A binder for this site on a polysaccharide deacetylase from Eubacteriales faces a mixed surface of acidic side chains, exposed backbone and small nonpolar patches. Covering the polar groups strips away their water, a cost that well-placed partners have to repay.

Target sequence: MSKCCVICVGRNADRAADRIEAYAKKADFEIVETIFKDTKSVERLKFYIERDSIISILVSSIYDISSDKDVVKGIMELAAEHGISINDESRGYEPALISFEEDNAG

Starting design, a helical minibinder of 89 residues: MSDKEKKAEILRRLQEIMEAMQETKSEYASREGLSEEIKEEYKKFKAEAIVLTRQIFENLKKGNYDKTLALTDELMKKRAEFYKKLLAQ

Predicted complex (target, then binder):
């Protein structure tokens, strides 16, 4: 069975979406949806996390999820509870738990 | 071990845990003909992992690094126990 992922990028971030889709295909992910940040993108991410149908959320930066740090932390924690990594292009696609820890240290 | 060193070790363990959880999820999903016993144990393991992960983040936020380390150990042990049963199918 293929590794299923969701991609989440900023508003009108077509170039970031293209790069991340290319990475996902090279890393053998099956892309379920590419989400461009909008007023409902956080709700859509929660839907995918809670149904437990993906293993990764791919972003160009964790703030593509939301500009609100508390919302981002909540999504990262919810994803981690379900064994879902958030892989951040700006940090080499390492799981966002590393990025979360750096933010907390700062 | 200093608090700085404990935080670094916790981060390393969280990355290891994430990789192990993804490996377990992928292996489970790739298998056909799993017994109902294994399916039920997977549901139990997932519920336990959610609880442990919440406790890990709770203690990390409070600065309880020794307890956080112990909880990461417990989660890895429970994952290893389930994975062994899964591979034995």
């Amino acid at each position: 069975m293929s590794k299923c992922c969701v991609i989440c990028v900023g508003r009108n971030a077509d170039r970031a979406a293209d790069r991340i889709e290319a990475y996902a295909k090279k890393a053998d992910f099956e892309i379920v949806e590419t989400i461009f940040k909008d007023t409902k993108s956080v709700e859509r991410l929660k839907f995918y996390i809670e149904r437990d149908s993906i293993i990764s959320i791919l972003v160009s930066s964790i703030y593509d999820i939301s500009s609100d740090k508390d919302v981002v932390k909540g999504i990262m924690e919810l994803a981690a509870e379900h064994g879902i990594s958030i892989n951040d292009e700006s940090r080499g696609y390492e799981p966002a738990l590393i990025s979360f820890e750096e933010d907390n240290a700062g | 071990m200093s608090d700085k060193e404990k935080k670094a070790e916790i981060l390393r363990r969280l990355q290891e845990i994430m990789e192990a959880m993804q490996e377990t999820k992928s292996e489970y999903a790739s298998r056909e003909g799993l017994s109902e016993e294994i399916k039920e144990e997977y549901k139990k393991f997932k519920a336990e992992a959610i609880v442990l992960t919440r406790q890990i983040f709770e203690n990390l936020k409070k600065g309880n690094y020794d307890k956080t380390l112990a909880l990461t150990d417990e989660l890895m042990k429970k994952r290893a126990e389930f994975y062994k049963k899964l591979l034995a199918q």

All structures and outcomes here come from prediction, and none has been measured. Each variant mutates the baseline, the best binder so far.

## Variant 1: Phe57Met

Phe57, on binder helix 2, rests against target Glu77 and Ala80. What happens with methionine in its place?

The variant scores level with the baseline, so Phe57 stays. Met57 meets target Glu81 instead, which suggests some freedom in how a sizeable nonpolar side chain sits here.

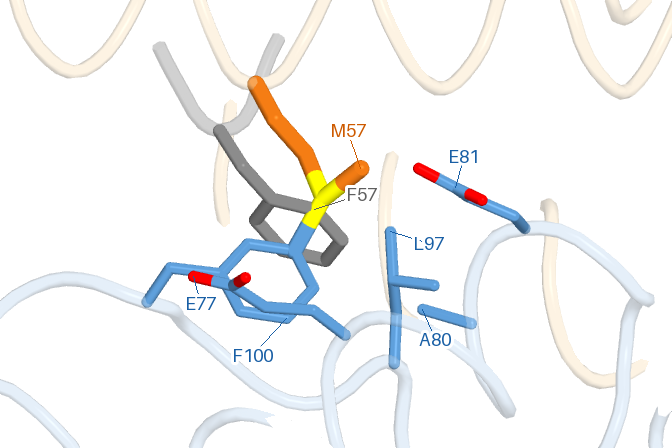
Phe57Met near target Glu77, Ala80 and Glu81, with the old side chain gray, the new one orange and target residues blue. Here and below, any dashes link polar atoms that lie close in one sampled model; the text follows the consensus of the predictions, so the two can differ.

## Variant 2: Met18Phe and Arg54His

Met18, on binder helix 1, covers target Ala80, Gly83, Ile84 and Ser85, while Arg54, on helix 2, forms a salt bridge with target Glu81. How do phenylalanine and histidine compare?

The pair ranks worse and is dropped. The binder cannot be placed reliably on the target, so contacts offer no explanation.

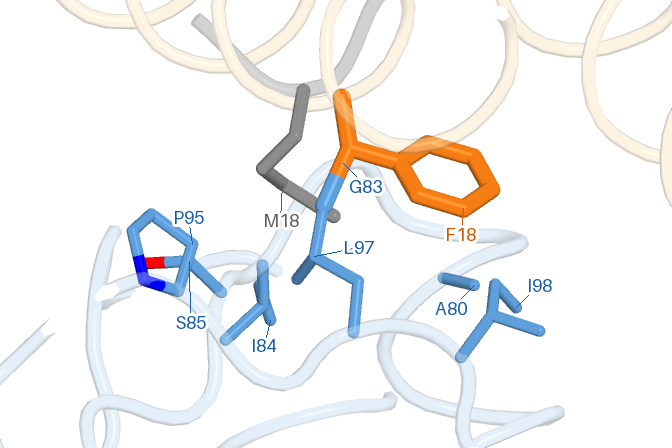
Met18Phe beside target Ala80, Gly83, Ile84 and Ser85.

## Variant 3: Leu11Glu and Met18Lys

On helix 1, Leu11 touches target Glu101, and Met18 lies over the patch around target Ala80. What follows when both become charged?

Predicted affinity falls sharply, and the baseline stands. No dependable bound structure emerges. Glutamate may repel target Glu101, and lysine may be costly to bury, but the effects cannot be separated.

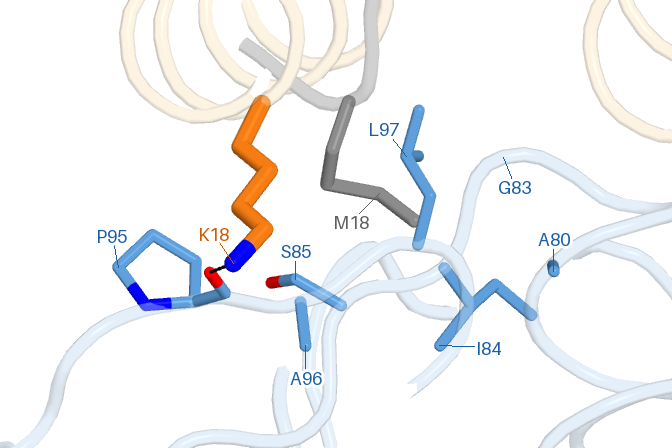
Met18Lys with target Ala80, Gly83, Ile84 and Ser85.

## Variant 4: Ala29His

Ala29, farther along helix 1, touches target Met1. What does a larger, polar histidine do here?

It scores far above the starting design and becomes the baseline. His29 keeps the Met1 contact and hydrogen bonds to the side chain and backbone of target Asp52. Binder Tyr42 also gains a hydrogen bond to that aspartate, and both Tyr42 and Lys46 settle against it. The gain probably comes from this fuller network around the acid.

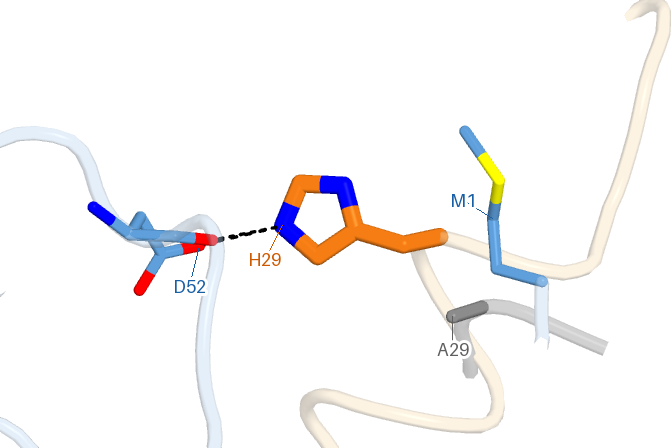
Ala29His next to target Met1 and Asp52.

## Variant 5: Ser26Ile

Ser26, on helix 1, only grazes target Met1. How does isoleucine fare?

The variant ranks better, and Ile26 is carried forward. It lies against target Ile55 and makes a backbone-to-backbone hydrogen bond with target Met1, which binder Lys25 now touches too. The added nonpolar bulk likely fills space that serine leaves open and may steady the end of the target chain.

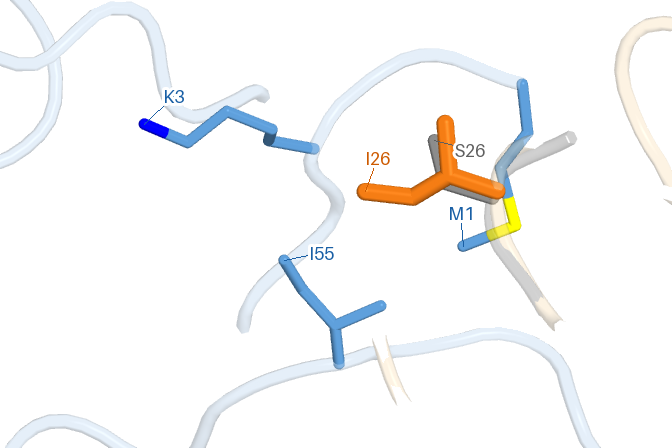
Ser26Ile among target Met1, Lys3 and Ile55.

## Variant 6: Arg54Pro

Binder Arg54 lies along target Glu81 and pairs with its charge. What is the effect of proline?

The result is inferior by the score, so arginine remains. Pro54 still touches Glu81 but cannot form the salt bridge, and it may also distort helix 2. New contacts elsewhere, including binder Met21 with target Gly83, apparently do not compensate.

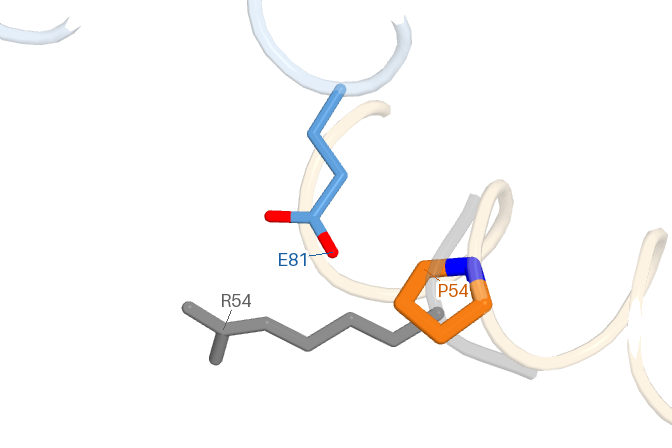
Arg54Pro opposite target Glu81.

## Variant 7: Met18Ile and Arg54Lys

Binder Met18 spans target Ala80 and Gly83 through Ser85, and binder Arg54 pairs with target Glu81. What comes of two conservative swaps?

Predicted affinity rises, and both mutations enter the baseline. Ile18 contacts target Ala80 and Ser85, Lys54 preserves the salt bridge, and binder Met21 reaches target Gly83. A compact isoleucine may seat the helix better, though neither mutation can be credited alone.

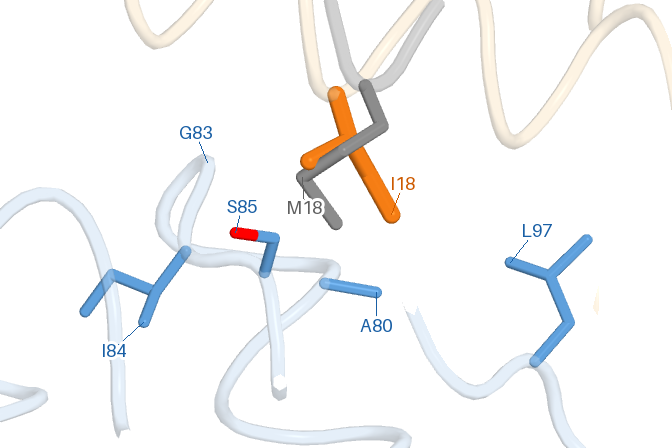
Met18Ile near target Ala80, Gly83, Ile84 and Ser85.

## Variant 8: Met21Tyr

Met21, on helix 1, now sits against target Gly83. Does tyrosine change the ranking?

The ranking hardly moves, and Met21 is retained. Tyr21 touches target His82 as well as Gly83, and binder Gln15 gains a hydrogen bond to target Ser85, while packing around target Asp52 shifts. Added contacts need not bring a net gain.

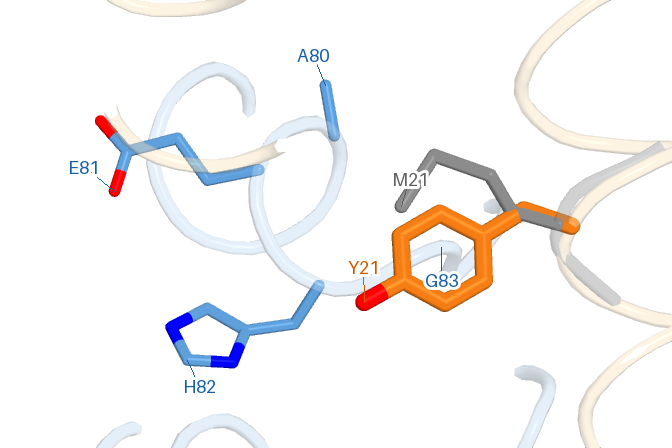
Met21Tyr alongside target His82 and Gly83.

## Variant 9: Ile50Ser

Ile50, on helix 2, leans on target Glu81 and His82. What if it becomes a small, polar serine?

The two designs score about the same, leaving the baseline unchanged. Ser50 touches Glu81 and hydrogen bonds to it, while binder Thr53 loses contact with target Ala80. The new bond plausibly offsets lost packing.

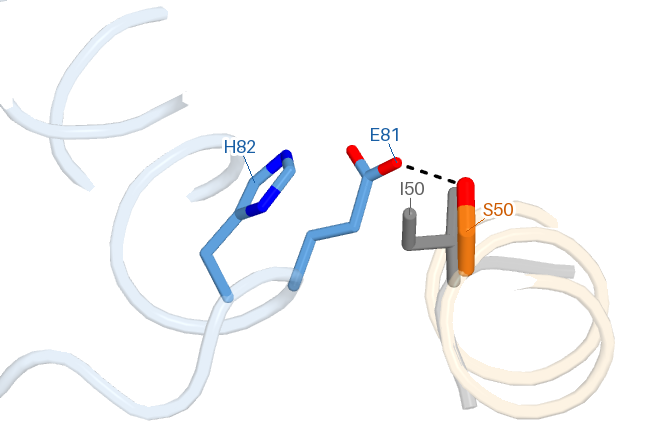
Ile50Ser facing target Glu81 and His82.

## Variant 10: Lys25Asn and His29Ser

Lys25, on helix 1, forms a salt bridge with target Asp52 and hydrogen bonds to the backbone of target Ile54 and His82. Binder His29 also bonds to Asp52, and both touch target Met1. How do shorter polar residues perform?

They score below the baseline and are set aside. Asn25 keeps only the His82 backbone bond, Ser29 just brushes target Ser2, and binder Tyr42 loses its bond to Asp52. Together, the replacements seem too short to sustain the network.

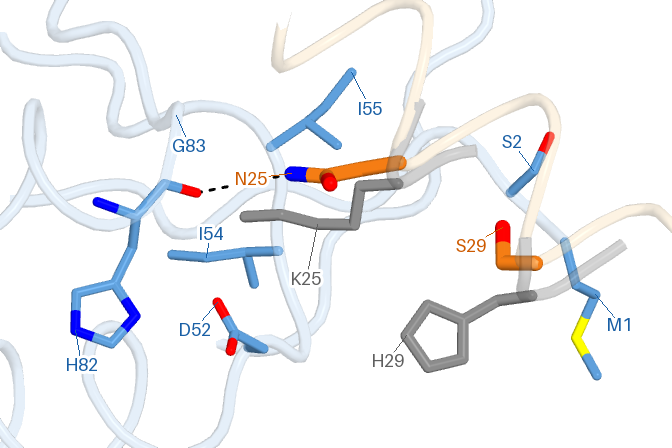
Lys25Asn and His29Ser with target Met1, Ser2, Asp52, Ile54 and His82.

## Variant 11: Thr53Tyr

Thr53, on helix 2, meets target Ala80 and Glu81. Where does tyrosine rank?

It ranks worse, so threonine stays. Tyr53 keeps both contacts and adds a hydrogen bond to the Ala80 backbone, but binder Ile50 parts from target His82. The ring may crowd its neighbors, although the contacts do not clearly explain the decline.

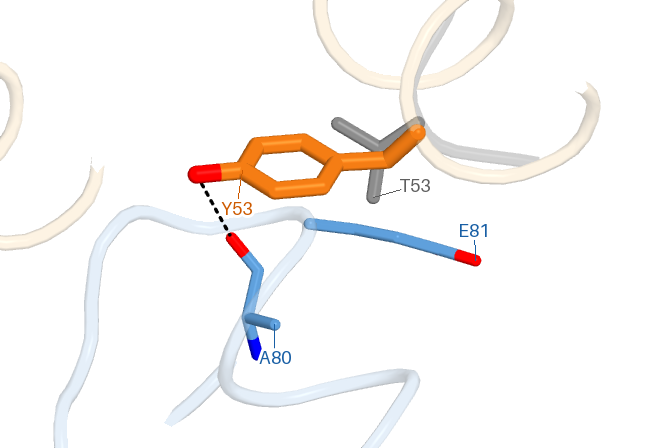
Thr53Tyr beside target Ala80 and Glu81.

## Variant 12: Ile18Phe

Binder Ile18 nestles against target Ala80 and Ser85. What does phenylalanine do here as a single mutation?

It scores far below the baseline and is not kept. Phe18 leaves Ala80 and contacts target Ile84, Ser85 and Pro95. Binder Met21, Gln22 and Thr53 lose packing against target Gly83, Ile55 and Ala80, respectively. The rigid ring appears too bulky for a spot that accepts methionine or isoleucine, consistent with variant 2.

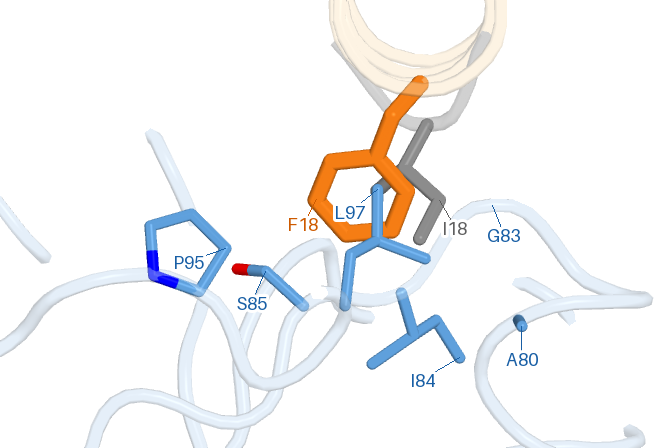
Ile18Phe among target Ala80, Ile84, Ser85 and Pro95.

## Variant 13: Lys46Arg and Phe57Ala

On helix 2, Lys46 forms a salt bridge with target Asp52, and Phe57 covers target Glu77 and Ala80. What results from enlarging one and trimming the other?

Predicted affinity falls, and neither is adopted. Arg46 keeps its bridge, but Ala57 touches only target Phe100. Binder Ile18 loses target Ala80, and Lys54 loses its bridge to target Glu81. Removing the ring is a plausible cause, but it is not tested alone.

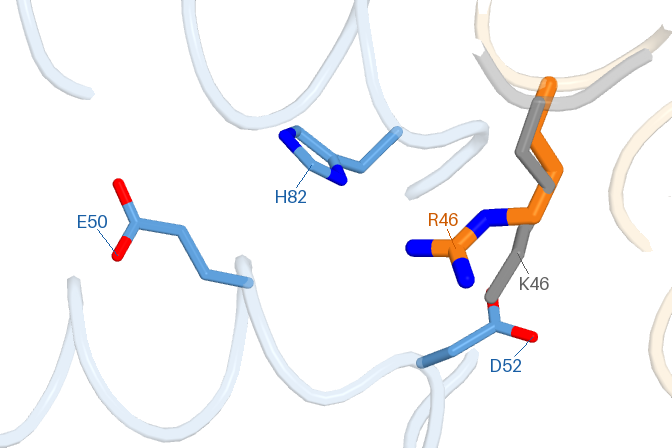
Lys46Arg near target Glu50, Asp52 and His82.

## Variant 14: Lys25Glu

Binder Lys25 links target Asp52 with the backbone of target Ile54 and His82. How does the design respond to reversing its charge?

The variant is far inferior by the score, and lysine stays. There is no trustworthy model of the complex, but glutamate would be expected to repel Asp52 and cannot donate hydrogen bonds to backbone carbonyls.

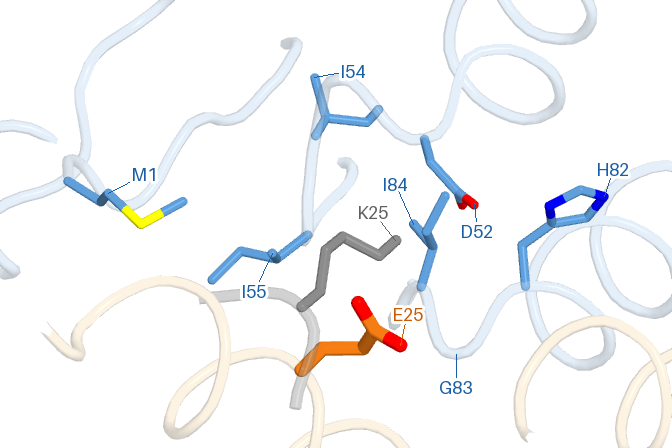
Lys25Glu with target Asp52, Ile54 and His82.

## Variant 15: Gln22Glu and Lys54Arg

Gln22, on helix 1, hydrogen bonds to target Ser85 and the backbone of target Ile55, while binder Lys54 pairs with target Glu81. What happens with glutamate at 22 and arginine back at 54?

The combination ranks worse and is dropped. Arg54 maintains the salt bridge. Glu22 bonds to the side chain and backbone of Ser85 but loses the Ile55 backbone bond. The missing amide donor may be responsible, though arginine could contribute.

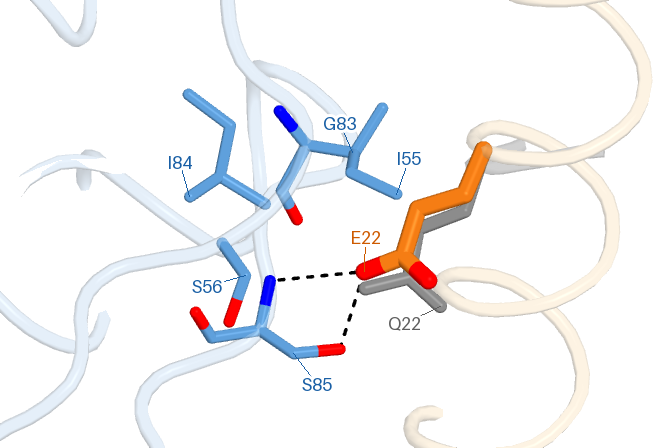
Gln22Glu next to target Ile55, Ser56 and Ser85.

## Variant 16: Leu60Val

Leu60, on helix 2, has no lasting contact with the target. Does valine make a difference?

Predicted affinity is essentially unchanged, and Leu60 remains. Val60 touches target Phe100, but this seemingly peripheral contact brings no clear benefit.

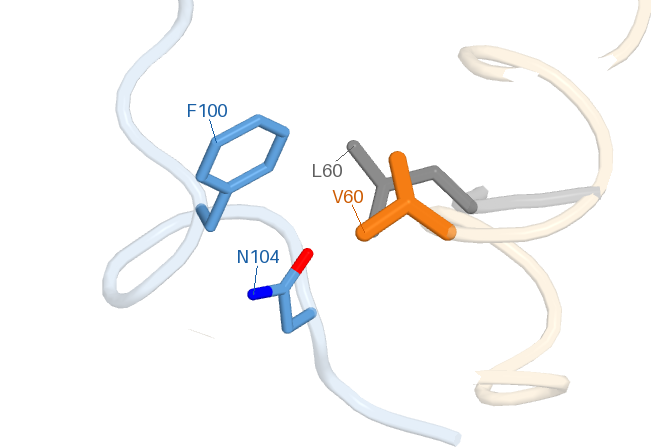
Leu60Val near target Phe100 and Asn104.

## Variant 17: Lys25Ile

Besides its polar bonds, binder Lys25 lies against target Met1 and Asp52. How does a purely nonpolar side chain compare?

It ranks far worse, and the baseline holds. Ile25 makes only glancing contact, binder Ile26 loses its backbone bond to target Met1, and binder Lys54 loses its salt bridge. With the asparagine and glutamate results, this suggests that position 25 needs both reach and positive charge.

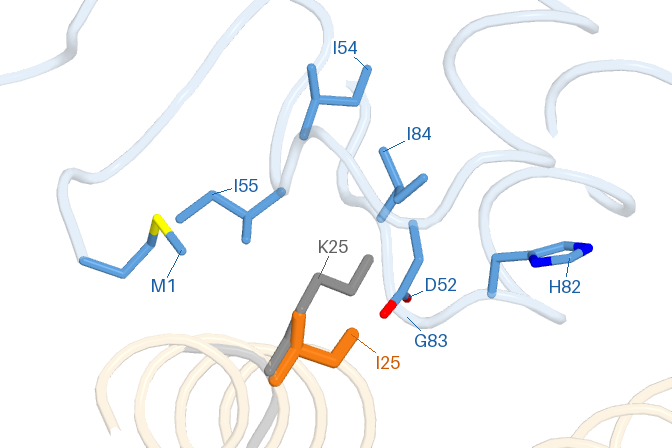
Lys25Ile among target Asp52, Ile55, His82 and Gly83.

## Variant 18: Lys54Tyr

Binder Lys54 runs alongside target Glu81 and forms a salt bridge with it. What does tyrosine do there?

The variant scores below the baseline and is not kept. Tyr54 scarcely meets Glu81. As with proline, losing the charge pair is a likely reason.

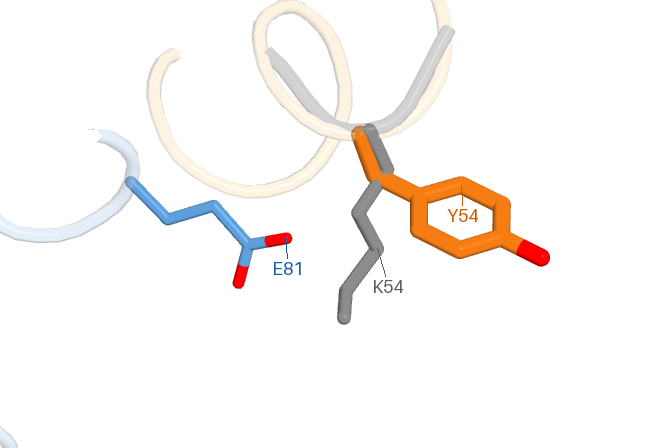
Lys54Tyr opposite target Glu81.

## What the predictions favor

The best design is variant 7, which carries Met18Ile, Ser26Ile, Ala29His and Arg54Lys. It ranks far better than the start, and its interface is predicted with confidence.

Final sequence: MSDKEKKAEILRRLQEIIEAMQETKIEYHSREGLSEEIKEEYKKFKAEAIVLTKQIFENLKKGNYDKTLALTDELMKKRAEFYKKLLAQ

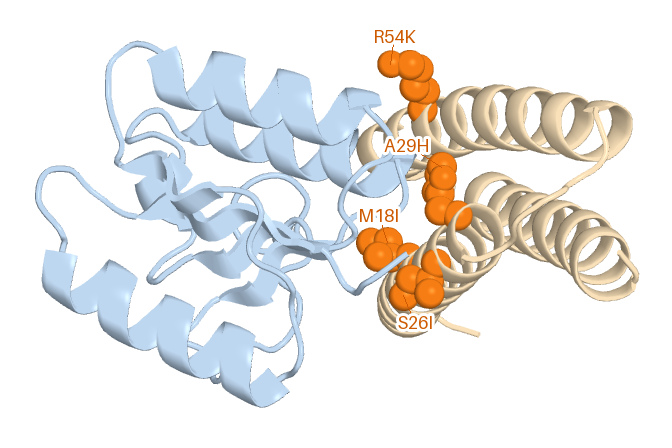
The final complex, with the target pale blue, the binder pale orange and side chains that differ from the start as orange spheres.

The predictions favor a binder that surrounds target Asp52 with positive charges and hydrogen-bond partners. Binder Lys25 is central, reaching both that acid and the target backbone. His29 brings the clearest gain, and Tyr42 and Lys46 complete the group.

Elsewhere on helix 1, they favor a nonaromatic, nonpolar residue such as isoleucine at 18, against target Ala80 and Ser85, and isoleucine at 26, against target Ile55. Glutamine appears to suit 22, though that evidence comes from a paired mutation. On helix 2, they favor lysine or arginine at 54 for target Glu81, threonine over tyrosine at 53, and probably a sizeable nonpolar residue at 57. Binder Lys61 pairs with target Glu77 but is untested, while positions 21, 50 and 60 tolerate the substitutions tried.

The changes to avoid, by these predictions, are an acidic or nonpolar residue at 25, a bulky ring at 18 or 53, and loss of the positive charge at 54.